Researcher: The target is the Nitrosopumilus output domain-containing protein from Nitrososphaera.

Target sequence: MEPDRARALEGIQRTLKGLLFTETEVFYFHLQNLGVGRDEILDKPEQFVRTIHDIFGKGSPLVEKTIISEISKELSVDPKSDLVEMIKSLRKGET

Starting minibinder: SSFMFKIILRRIKNGDESFFLRLFDLEDITILIEIVEEEEEAEEEEKRRLKSALKRIYAEKAAQA

Folding the sequences together gives this model.
Amino acid sequence: MEPDRARALEGIQRTLKGLLFTETEVFYFHLQNLGVGRDEILDKPEQFVRTIHDIFGKGSPLVEKTIISEISKELSVDPKSDLVEMIKSLRKGET
Amino acid sequence: SSFMFKIILRRIKNGDESFFLRLFDLEDITILIEIVEEEEEAEEEEKRRLKSALKRIYAEKAAQA
């Protein structure tokens, strides 16, 4: 099943809120500093993942694994092996 | 404090050890311990308690293998 854009974006944002809780807005501030709005995550998956790497350092692979798992559960879709591919799969058909 | 340290702290303090057991293999848990050890802004006693909890989770994970 291929979720629509709005459902996918809300799923990603809810996943981030559940993971980061009080630090979610700090993450979005850093994302914006890299030129990616919170509503643009589906459009710029590489920059989204770069923000994760910048913030989490050596913990980044673990955060990516967590986000993939939680998005997969939230949206009822199969997990991908990496987060860029996961996000690209969610925006499929919107070119 | 680092974002990863805050995630670890919140989950451990809330007793949510299943989060770690479900998502992370043994190598991943070792990395989490290193992240706690490297945290510069936390009290040493808090770091010690978190490392002890993660080592217990490591042992539980290893016993399930």

Modeller: Every structure and every effect on binding here is a computational prediction, not a measurement.

Researcher: The first round makes K6T, L23Y and D28N. Binder K6 forms a salt bridge with target E23, and L23 rests on target T66. Binder D28 touches target L62 and pairs with K65. Is the effect on affinity positive, negative or null?

Modeller: Strongly negative, as predicted, and the binder cannot be placed reliably. Removing the charges behind those salt bridges may be responsible, but the swaps cannot be judged separately.

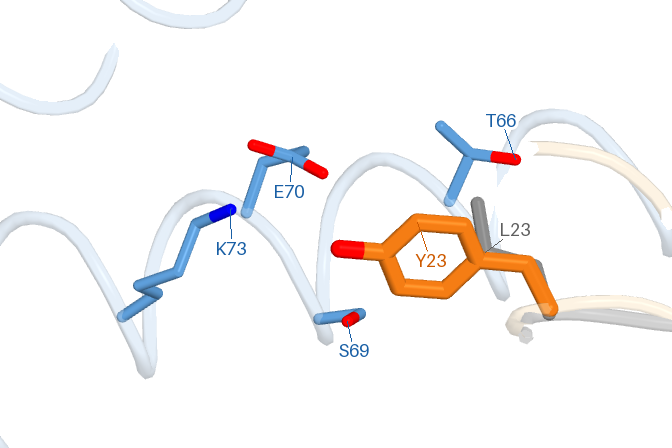
L23Y is overlaid on the starting pose, with the old side chain gray, the new one orange and target T66, S69, E70 and K73 blue. Here and below, any dashes link polar atoms that lie close in one sampled model; only those that persist from model to model count as bonds in the text.

Researcher: Next come F24I and E38M. The binder's loop residue F24 lies against target L62 and K65, while E38 pairs with target K58. What do these swaps do to the strength of the complex?

Modeller: They are predicted to weaken it. I24 keeps only target L62, and M38 has no steady partner. Binder L23 also leaves target T66. Binder D25 gains a salt bridge to target K65, and binder R22 is no longer near the like-charged target K73, but apparently neither compensates.

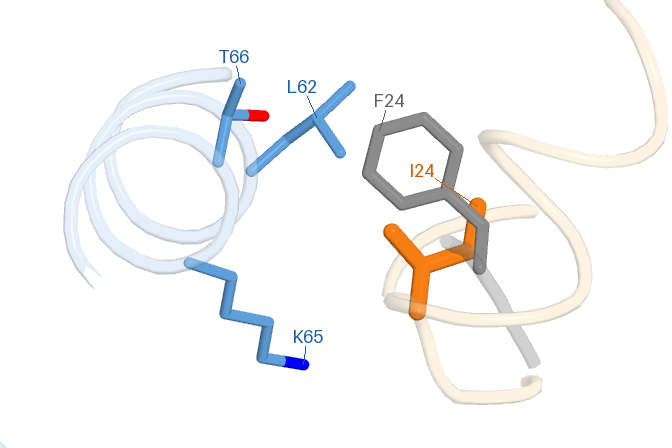
F24I is shown with target L62, K65 and T66.

Researcher: What is the expected effect of D28Y alone, replacing the aspartate that meets target L62 and K65?

Modeller: It is expected to diminish binding sharply, with no dependable pose. Tyrosine is bulky and uncharged, so it probably suits the spot beside target K65 less well than a small acid.

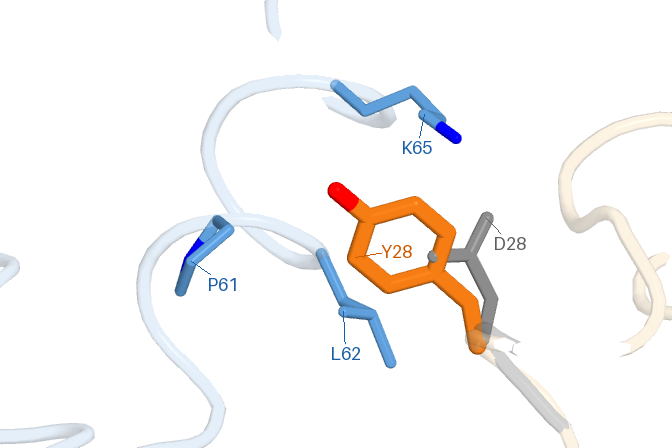
D28Y is overlaid on the starting pose near target P61, L62 and K65.

Researcher: Take L23H, D28T and E34Q. Binder L23 touches target T66, while D28 and E34 pair with target K65 and K58 respectively. Which way does affinity move?

Modeller: Steeply down, in the prediction, and the binder's placement is uncertain. Neutralizing acids that face target lysines is a plausible cause, though the histidine could contribute.

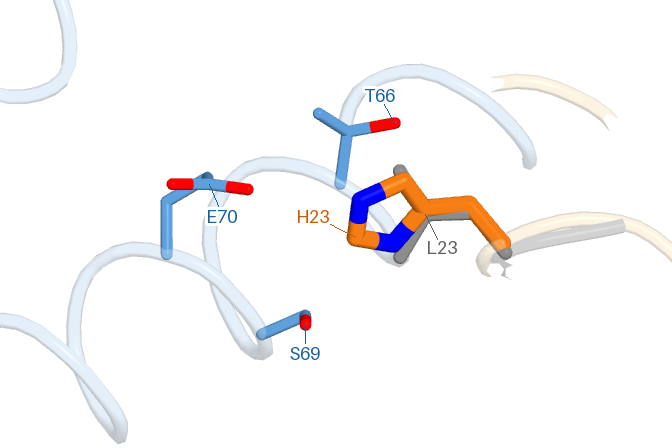
L23H is overlaid on the starting pose beside target T66, S69 and E70.

Researcher: L23N changes only that leucine on target T66. What does it do to the complex's strength?

Modeller: Nothing notable is predicted, so the starting design remains the current lead. N23 just grazes target K65, T66 and E70. The leucine's contact seems dispensable, perhaps because these surroundings are polar enough to accept an amide.

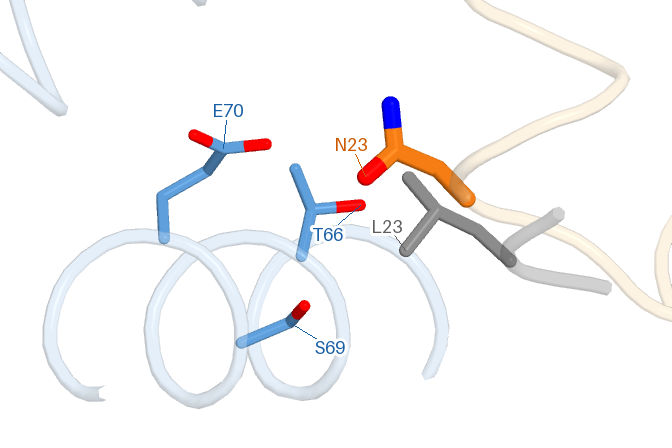
L23N is shown with target T66, S69 and E70.

Researcher: D28S alters the partner of target L62 and K65, and I35W replaces a third-helix residue lying against target K58. What should I expect for binding?

Modeller: Expect a large loss, with no trustworthy pose. Serine cannot form the salt bridge, and tryptophan may crowd its neighbours. Either could matter.

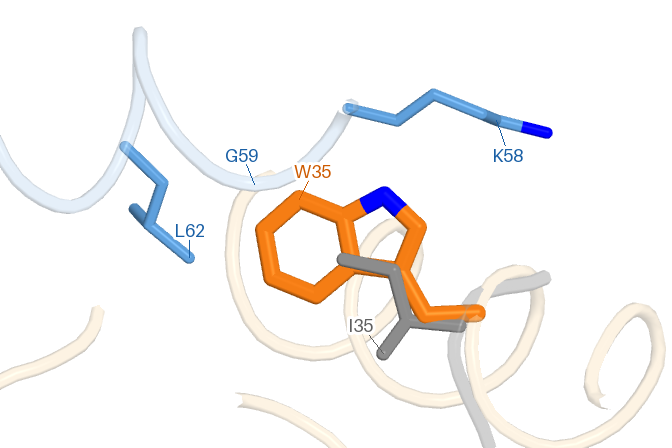
I35W is shown with target K58, G59 and L62.

Researcher: Now F3V, M4V and F24T. In the binder's first helix, F3 touches target E23, V26, I55 and F56, and M4 also meets F56. Binder F24 covers target L62 and K65. Is the effect positive, negative or null?

Modeller: Negative for predicted affinity. V3 retains only target E23 and F56, V4 still meets F56, and T24 merely brushes its old partners. Binder F19 gains target L62, but binder I7, L23 and D28 lose their packing against target F56, L62 and T66 respectively. The smaller side chains probably leave the interface less well filled.

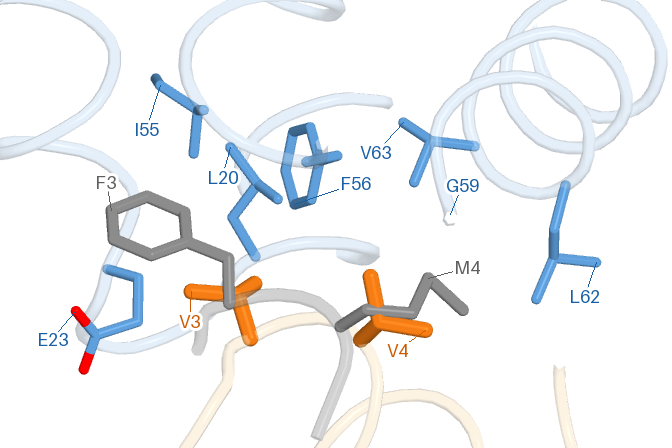
F3V and M4V are shown with target L20, E23, I55, F56, G59, L62 and V63.

Researcher: R56D reverses a charge in the binder's fourth helix, where the arginine has no lasting contact with the target. What happens to the strength of the complex?

Modeller: The swap is predicted to strengthen it, and R56D enters the current lead. The aspartate has no steady target partner either, so contacts do not explain the gain.

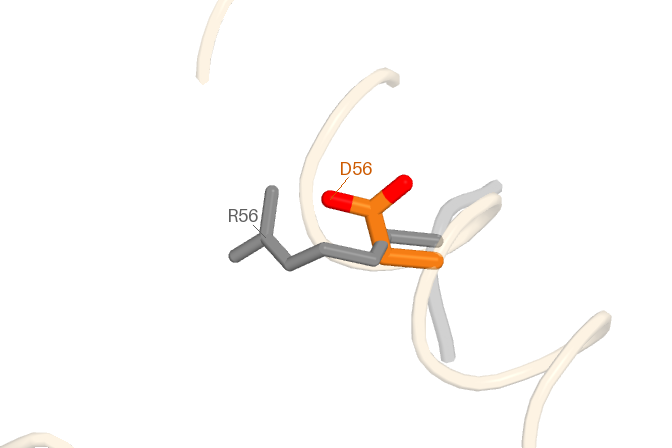
R56D is shown with no target residue close enough to draw.

Researcher: On that background come F3L, R10Y and L23F. Binder F3 sits against target E23, V26, I55 and F56, R10 against target F21, and L23 against target T66. What is the expected effect?

Modeller: Binding is expected to fall greatly, and no reliable arrangement emerges. A rigid tyrosine may substitute poorly for the long, charged arginine, but this round isolates none of its swaps.

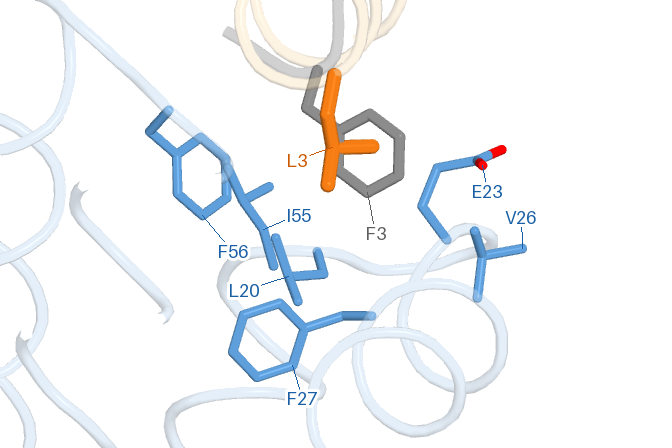
F3L is shown with target L20, E23, V26, F27, I55 and F56.

Researcher: Consider I7V and L32I. Binder I7 touches target L19 and F56, and L32, in the third helix, touches target L62. Is affinity raised, lowered or unchanged?

Modeller: Predicted affinity is much lower, and the new contacts cannot be read with confidence. Both swaps remain hydrophobic, which suggests that shape matters: valine is shorter, and isoleucine branches closer to the backbone than leucine.

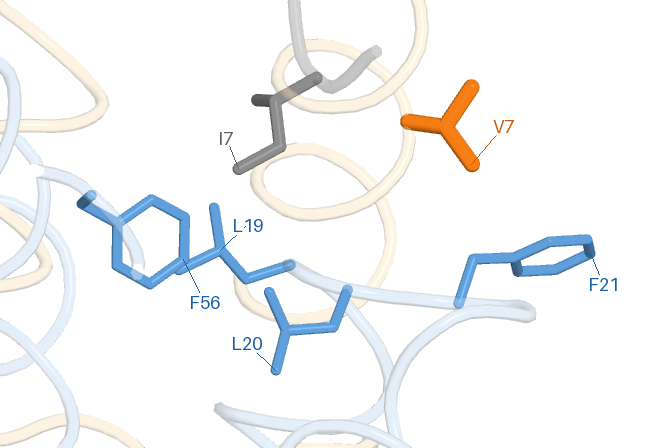
I7V is overlaid on the current lead's pose near target L19, L20, F21 and F56.

Researcher: What does L32N alone, at that same contact with target L62, do to the complex?

Modeller: It weakens the modelled complex severely, leaving no convincing pose. A polar amide is probably a poor partner for the target's leucine, and it might also disturb the binder's own packing.

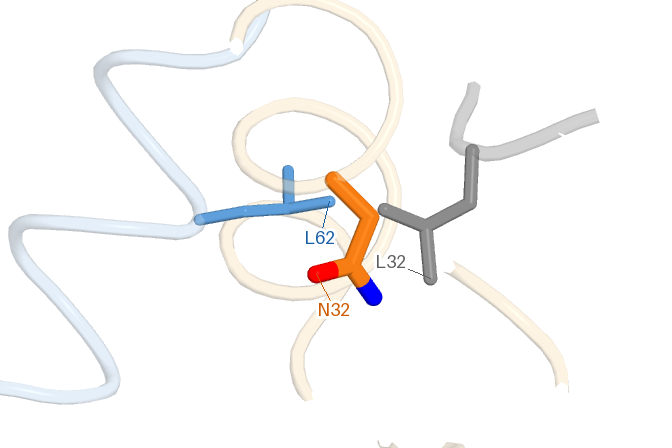
L32N is overlaid on the current lead's pose beside target L62.

Researcher: This round combines F3M, I7V and I31L. Binder F3 meets target E23, V26, I55 and F56, I7 meets target L19 and F56, and I31 meets target L62. What is expected for binding?

Modeller: They are expected to enhance it, and all three join R56D in the current lead. M3 trades target V26 for L20 and keeps its other partners. V7 holds only target L19, while L31 reaches target K58 as well as L62. Flexible methionine and the differently branched leucine may fit better, though no single swap earns the credit. I7V is evidently tolerated in this company, which casts suspicion on the earlier L32I without proving it harmful.

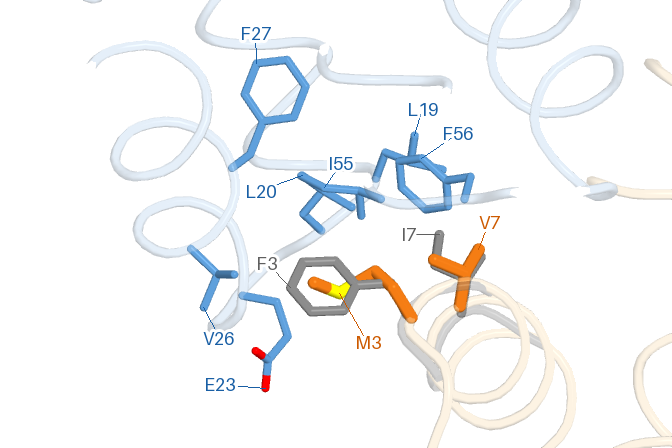
F3M and I7V are shown with target L19, L20, E23, V26, F27, I55 and F56.

Researcher: Next are F19Y and D25V. Binder F19, in the second helix, lies against target L19 and T66, and the loop residue D25 skims target K65. Positive, negative or null?

Modeller: Strongly negative for predicted affinity, with the binding position unresolved. The added hydroxyl may be awkward beside target L19, or valine may unsettle the binder's loop.

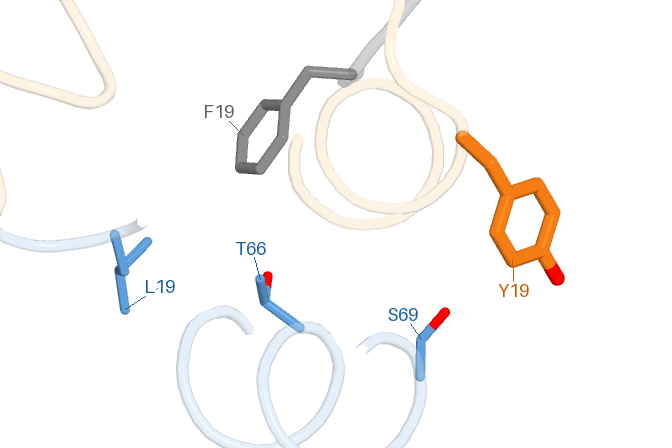
F19Y is overlaid on the current lead's pose near target L19, T66 and S69.

Researcher: K6M replaces the first-helix lysine that pairs with target E23. What does it do to the strength of the complex?

Modeller: It is predicted to weaken it greatly. M6 finds no steady partner, and new packing between binder E38 and target K58 does not make up the difference. Methionine has similar reach but no charge, so the salt bridge is probably what matters.

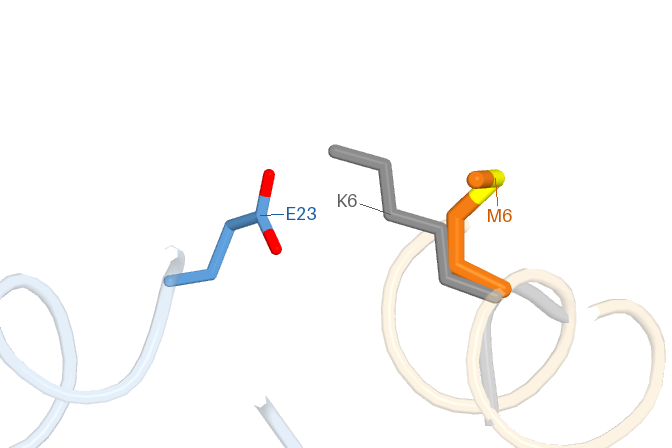
K6M is shown with target E23.

Researcher: L9M is in the binder's first helix, and A65Q is at its C-terminus. Neither original residue consistently touches the target. What effect is expected?

Modeller: The pair is expected to enhance binding, and both swaps pass into the current lead. Neither new residue makes a steady target contact, so the reason is unclear, as is each swap's share.

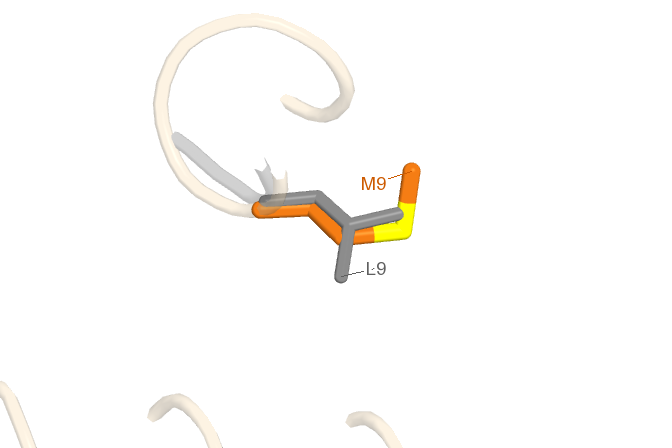
L9M is shown with no target residue near enough to draw.

Researcher: Now take M4L, L23F and L32G. Binder M4 nestles against target F56, G59 and V63, L23 against target T66, and L32 against target L62. Is the effect on affinity positive, negative or null?

Modeller: The prediction is strongly negative, with no credible pose, so the current lead stands. Glycine removes the side chain facing target L62 and tends to destabilize helices. That would fit the sensitivity seen with L32N, although the other swaps may contribute.

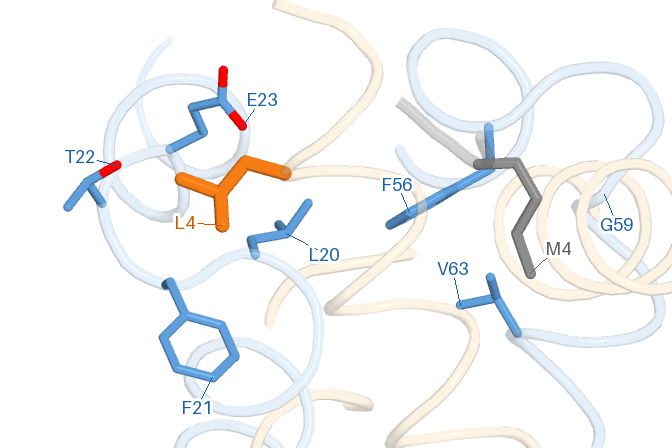
M4L is overlaid on the current lead's pose near target L20, F21, T22, E23, F56, G59 and V63.

Researcher: Which design comes out best overall?

Modeller: The one carrying F3M, I7V, L9M, I31L, R56D and A65Q. It is predicted to bind far better than the start, and its interface is modelled with confidence.

Its sequence is: SSMMFKVIMRRIKNGDESFFLRLFDLEDITLLIEIVEEEEEAEEEEKRRLKSALKDIYAEKAAQQ

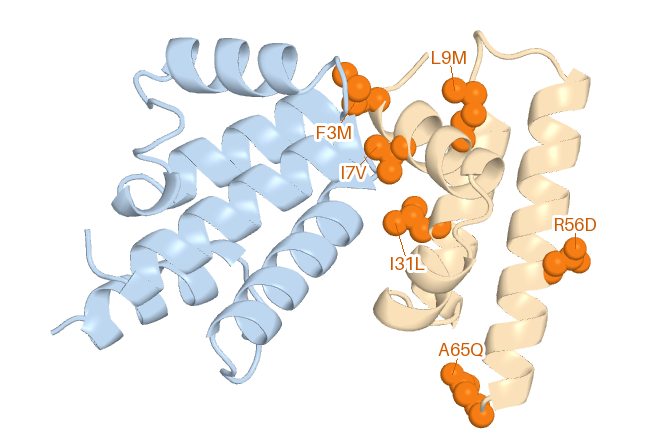
The whole final complex is shown with the target pale blue, the binder pale orange and side chains that differ from the start as orange spheres.

Researcher: What does this target want from a binder?

Modeller: The predictions favor close hydrophobic packing flanked by complementary charges. Binder M3, M4, V7 and F19 cover the target patch around L19, L20, I55, F56 and V63. Binder F24, L31 and L32 gather around target L62, with the clearest case for leucine at position 32.

For charge, they favor a positive side chain at binder position 6, facing target E23. Binder R10 also pairs with that glutamate and rests on target F21, while binder R11 hydrogen-bonds to the backbone of target G18. Acids face the target's lysines: binder D28 meets K65, and binder E34 and E38 meet K58, with binder I35 packed alongside.

The predictions argue against neutralizing binder K6, putting a polar residue at position 32, or replacing D28, since every variant changing that aspartate fares far worse. Shrinking binder F24 also looks unfavorable, though it is only seen alongside other swaps. Binder position 23 accepts asparagine, and positions outside the interface are worth varying, because they can improve predicted binding without steadily touching the target.